Researcher: The target is a bacterial NIPSNAP domain-containing protein: MPTVQLRRYEIEDGQMDVFLPYWKKLIEQREKFGFRVVFAYVDETNNDIVWAVEHDGDFAAAEAEYFHSSERAAALIGAPLVMKGIKVGMASRVV

The starting nanobody is: QWQLVESGGGLVQAGGSLRLSCTASGFIYITEFEGWYRQTAGNEREWVALILPSGVTLYADSVKGRFTISRDNAKNTVYLQMNSLKPEDTAVYYCTALVQEKRNYLRRYWGQGTPVTVSS

How does it sit, numbering each chain sequentially?

Modeller: The structures and outcomes here are all computed predictions, not measurements. The binder's CDR3 runs along a target strand, with Asn104, Leu106 and Arg108 making backbone hydrogen bonds to target Val88, Ile86 and Lys84. Binder Tyr105 reaches target Glu10. In CDR2, Leu52, Ser54 and Leu58 meet the target's helical surface, while framework Tyr37, Trp47 and Trp110 cover target loop residues Ile77 and Leu81.

Researcher: I'd welcome your opinion on whether Arg107Asp pushes affinity up or down.

Modeller: Far down, in the prediction. Arg107 only grazes target Lys84 and Gly85, yet the aspartate candidate has no reliable pose. Charge reversal may matter, but those light contacts don't explain the loss.

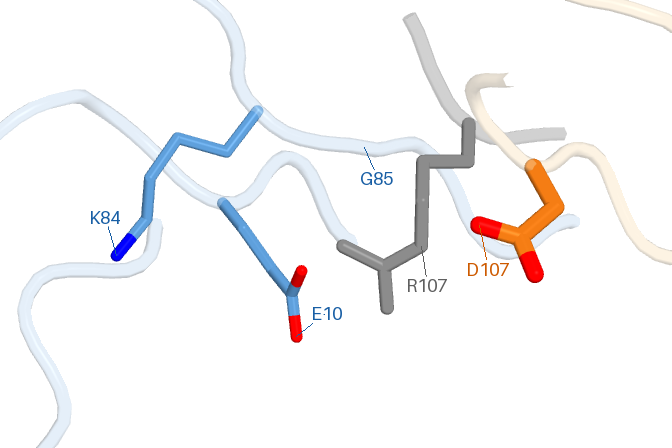
Arg107Asp beside target Glu10, Lys84 and Gly85, with the old side chain gray, the new orange and target residues blue. Each close-up shows one of several predicted models, with close polar atoms joined by dashes; some don't hold up in repeat predictions, and the text doesn't count them.

Researcher: Would Arg107Tyr + Arg108Phe be a step backward?

Modeller: Yes, predicted binding worsens greatly, with no dependable pose. Two positive charges give way to rings, and Arg108's hydrogen bond to the target's Met83 backbone is presumably lost. Neither mutation can be blamed alone.

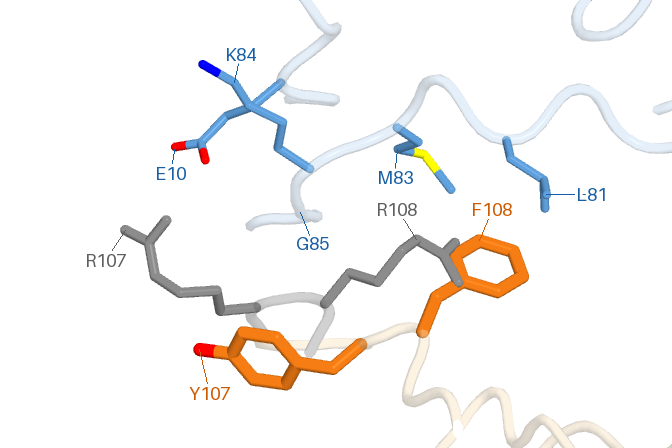
Arg107Tyr + Arg108Phe near target Leu81, Met83 and Lys84.

Researcher: Which direction does affinity move with Leu50Val?

Modeller: Downward, as modelled. Leu50 in CDR2 just brushes target Leu76. Shorter valine might leave a gap, though its pose is too uncertain to tell.

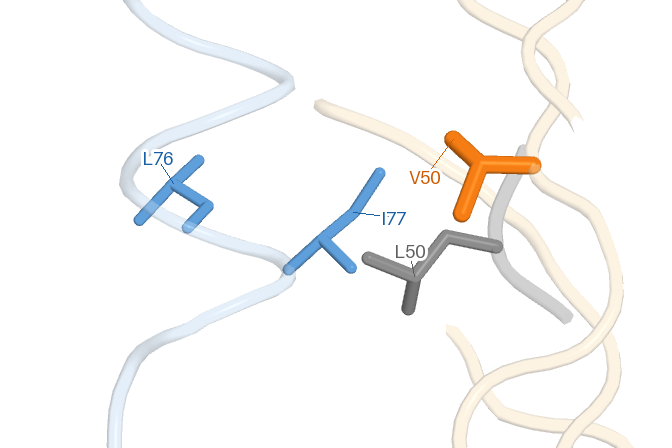
Leu50Val near target Leu76 and Ile77.

Researcher: Does Leu52Glu push affinity up or down?

Modeller: Down, by prediction, and the placement becomes unclear. Leu52 rests against target Ala73 and Leu76, a nonpolar patch that probably cannot compensate glutamate for shedding its water.

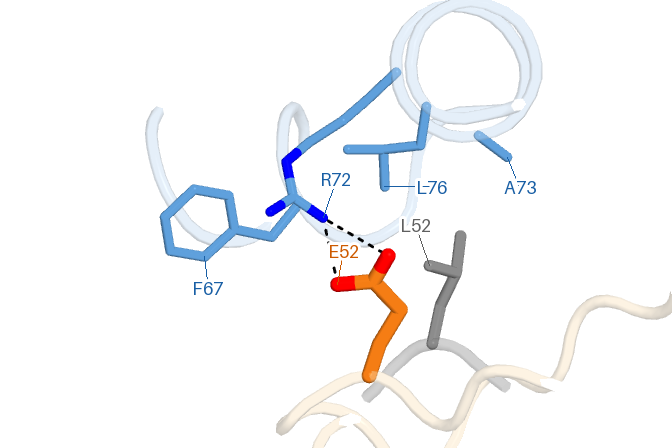
Leu52Glu with target Arg72, Ala73 and Leu76.

Researcher: Would Leu52Tyr + Asn104Tyr set the binder back?

Modeller: Yes, computed binding is much worse, without a trustworthy pose. Leu52 lies on the target helix and Asn104 against target Lys87. A bulky ring could crowd either site.

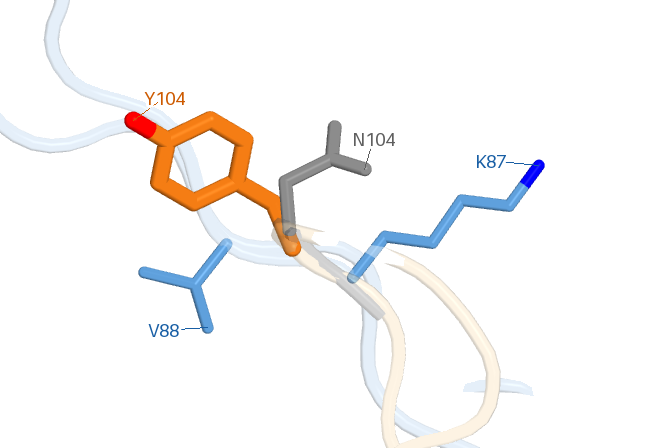
Asn104Tyr beside target Lys87 and Val88.

Researcher: Where does affinity go with Tyr105Asp?

Modeller: Downward, the prediction says. Tyr105 hydrogen-bonds to target Glu10 and lies across target Gly85, Ile86 and Lys87. The new contacts are uncertain, but aspartate likely gives up that packing and repels the glutamate.

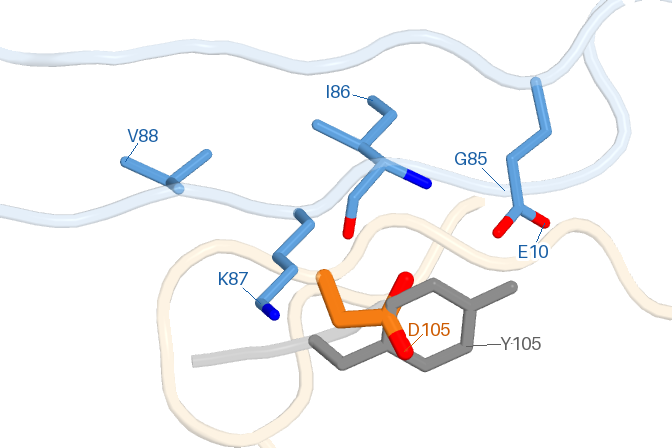
Tyr105Asp laid onto the earlier pose, with target Glu10, Gly85, Ile86 and Lys87.

Researcher: What's your view of Arg108Asp, up or down?

Modeller: Predicted affinity falls steeply, and no clear pose emerges. Arg108 bonds to the backbone of target Met83 and Lys84. Aspartate is short and a poor strand former, so it may unsettle that pairing.

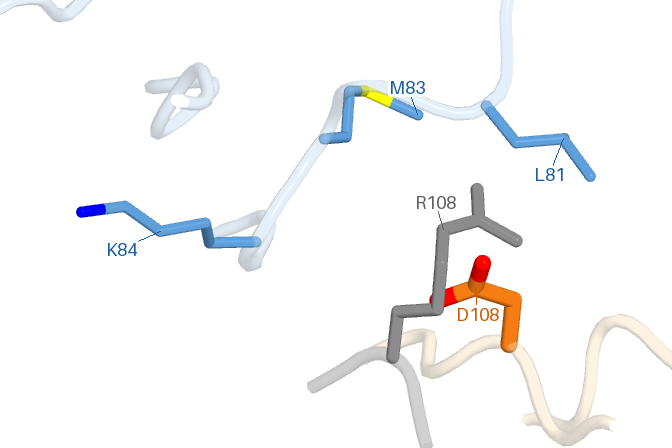
Arg108Asp near target Leu81, Met83 and Lys84.

Researcher: Is Leu58Tyr + Asn104Ile a step backward?

Modeller: Yes, a large one in modelled binding. Leu58 touches target Ala73, and Asn104 pairs with target Val88. Added bulk or branching may fit badly, but the candidate can't be placed reliably and the effects can't be separated.

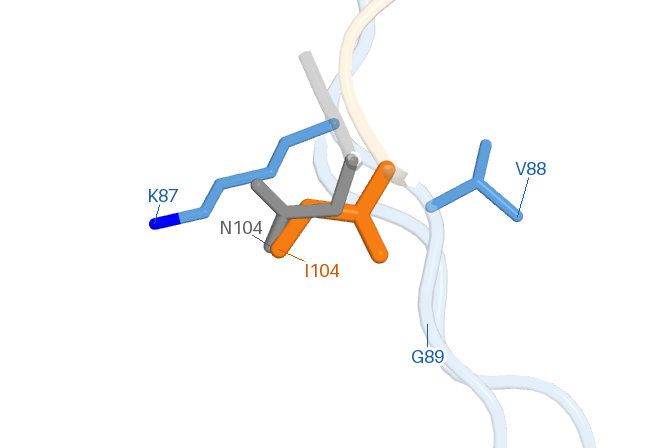
Asn104Ile with target Lys87, Val88 and Gly89.

Researcher: Which way does affinity move with Ile28Thr + Leu58Asn?

Modeller: Nowhere much; the prediction stays about level. Position 28 in CDR1 has no lasting target contact either way. Position 58 trades target Ala73 for Ile77, and binder Asn104 shifts its packing from target Lys87 to Val88. The starting design remains the incumbent.

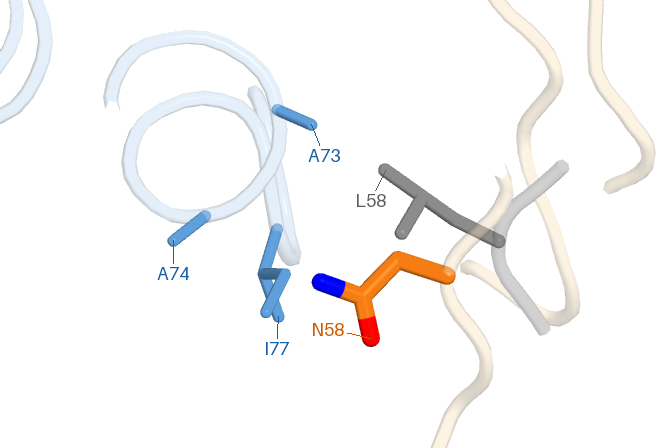
Leu58Asn near target Ala73, Ala74 and Ile77.

Researcher: Does Leu52Phe + Leu58Ile send affinity up or down?

Modeller: Down, as computed, with an unresolved pose. Both leucines meet target Ala73. Their replacements are also hydrophobic, which suggests that shape matters along this helix.

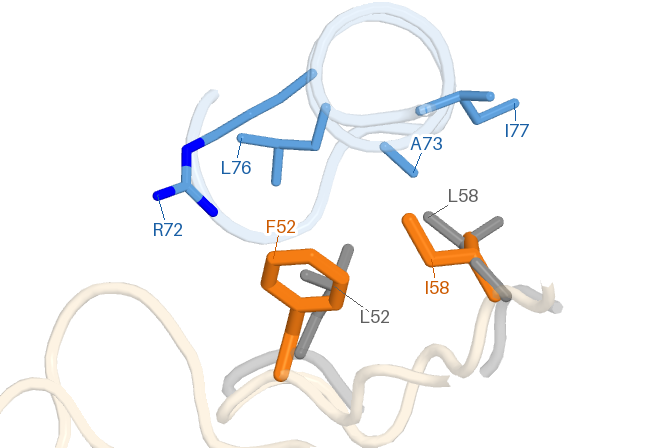
Leu52Phe + Leu58Ile laid onto the earlier pose, with target Ala73, Leu76 and Ile77.

Researcher: Would Leu106Lys be a step backward?

Modeller: No, a step forward in predicted binding, and it becomes the incumbent. Lysine keeps the backbone hydrogen bond to target Ile86 and also nestles against that residue. Its long hydrocarbon stem may supply packing while its charged tip stays in water.

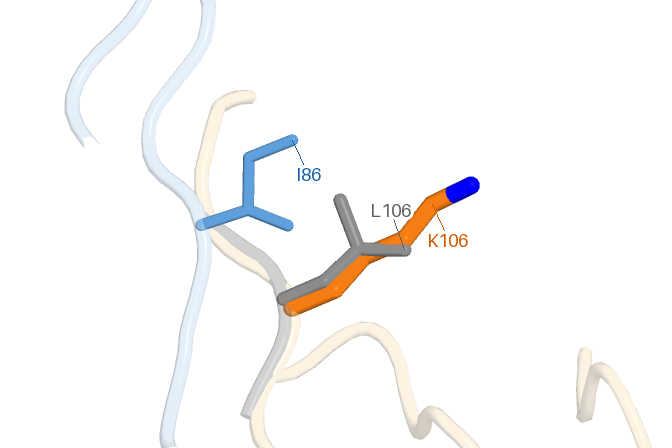
Leu106Lys beside target Ile86.

Researcher: Which direction does Leu52Met + Arg107Thr take the new incumbent?

Modeller: Downward in expected affinity, and the pose changes. Met52 keeps target Ala73 and adds His68, while position 107 moves its faint contact from target Lys84 and Gly85 to Leu81. The rearrangement may cost more than the extra contact returns.

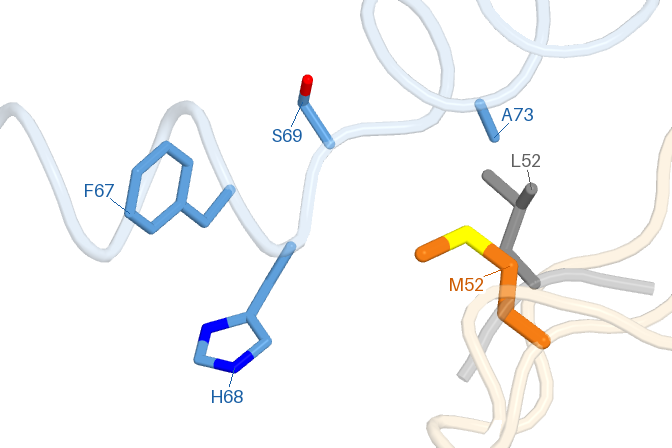
Leu52Met near target His68 and Ala73, with the old binder laid onto the new pose.

Researcher: I'd welcome your opinion on Phe33Leu + Arg108Gln: up or down?

Modeller: Far up, by prediction, making this the incumbent. Phe33 in CDR1 has no persistent target contact, whereas Leu33 settles against target Leu76 and Leu81. Gln108 keeps the backbone pairing with target Lys84 but loses the bond to Met83. Binder Tyr37 gains a hydrogen bond to target Ala79's backbone, and binder Ser54 leaves target His68. Better hydrophobic packing is plausible, though this pair alone can't assign credit.

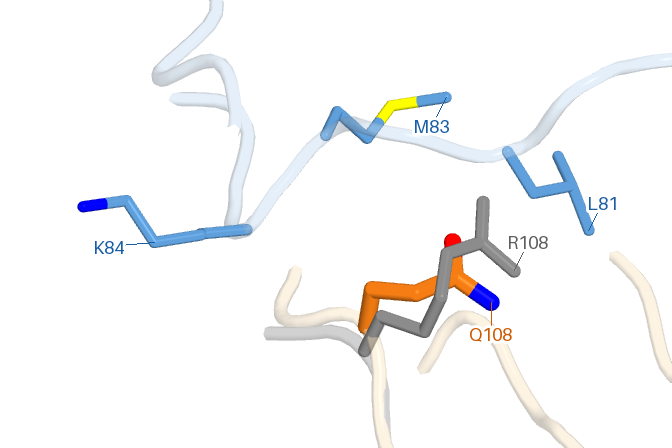
Arg108Gln with target Leu81, Met83 and Lys84.

Researcher: Would Lys106Gln + Gln108Asp lose ground?

Modeller: Yes, computed binding drops sharply, leaving no credible pose. Both positions pair with the target strand. Removing lysine's charge near target Arg7 might relieve repulsion, but any benefit is outweighed. Given Arg108Asp, I suspect the aspartate, although it isn't isolated here.

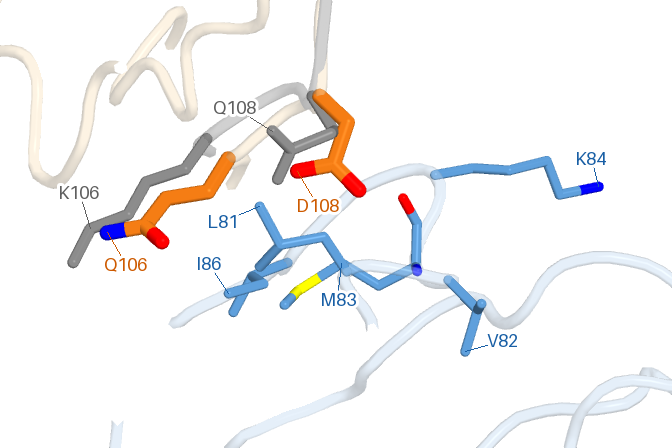
Lys106Gln + Gln108Asp laid onto the earlier pose, with target Met83, Lys84 and Ile86.

Researcher: Where does affinity move with Asn104Gly?

Modeller: It stays roughly put in the prediction, so the incumbent keeps Asn104. Glycine preserves the backbone hydrogen bond with target Val88, which needs no side chain.

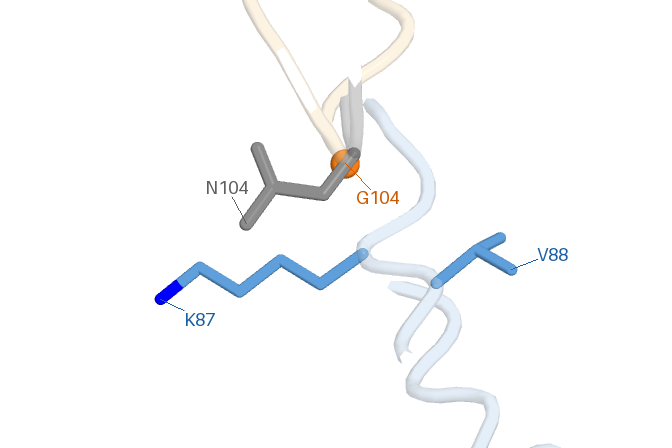
Asn104Gly beside target Lys87 and Val88.

Researcher: Does Glu32Asp push affinity up or down?

Modeller: Up, as modelled, and the mutation is carried forward. Either acid at this CDR1 position forms a salt bridge with target Arg72. Shorter aspartate may lose less freedom in making it, but the contacts alone don't explain the gain.

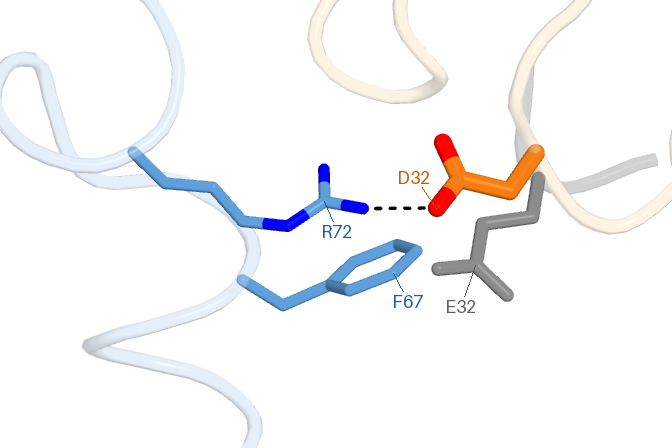
Glu32Asp near target Phe67 and Arg72.

Researcher: Would Leu33Phe be a step backward?

Modeller: Yes, predicted binding is far worse. Leucine touches target Leu76 and Leu81, while phenylalanine retains only Leu81. This isolates position 33, and suggests that leucine's fit supplies much of the gain from Phe33Leu + Arg108Gln.

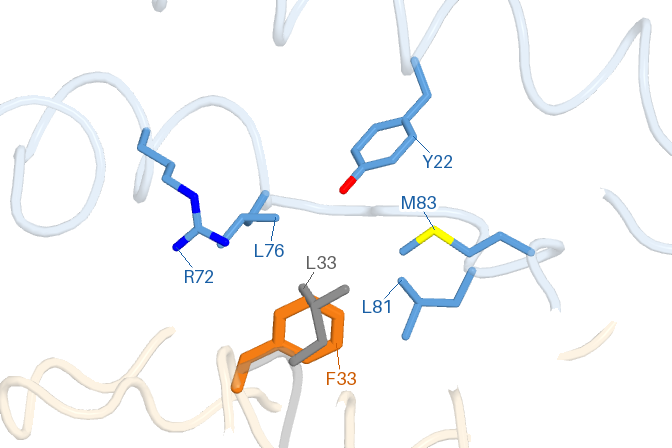
Leu33Phe with target Tyr22, Leu76, Leu81 and Met83.

Researcher: Which candidate ranks best overall?

Modeller: The one carrying Glu32Asp + Phe33Leu + Leu106Lys + Arg108Gln. It is predicted to bind far better than the start, with a confidently modelled interface.

Its sequence is: QWQLVESGGGLVQAGGSLRLSCTASGFIYITDLEGWYRQTAGNEREWVALILPSGVTLYADSVKGRFTISRDNAKNTVYLQMNSLKPEDTAVYYCTALVQEKRNYKRQYWGQGTPVTVSS

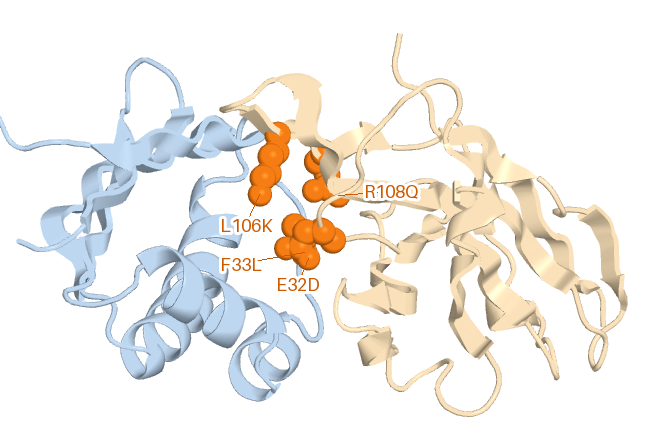
The final complex, target pale blue and binder pale orange, with side chains that differ from the start as orange spheres.

Researcher: What does this target want from a binder?

Modeller: The predictions favor a CDR3 that pairs with the target strand through the backbone at binder positions 104, 106 and 108, with Tyr105 covering the strand and bonding to target Glu10. Lysine is preferred over leucine at 106, asparagine or glycine serves at 104, and glutamine or arginine maintains the pairing at 108.

Over the helix and loop, they favor binder Asp32 opposite target Arg72, Leu33 against target Leu76 and Leu81, and leucines at binder positions 50 and 52. The framework aromatics Tyr37, Trp47 and Trp110 cover the loop, though no candidate varies them.

They disfavor acids at binder positions 52, 105, 107 and 108, phenylalanine at 33 and valine at 50. Rings at 52, 58, 104, 107 and 108 also look risky, but that evidence comes only from paired mutations.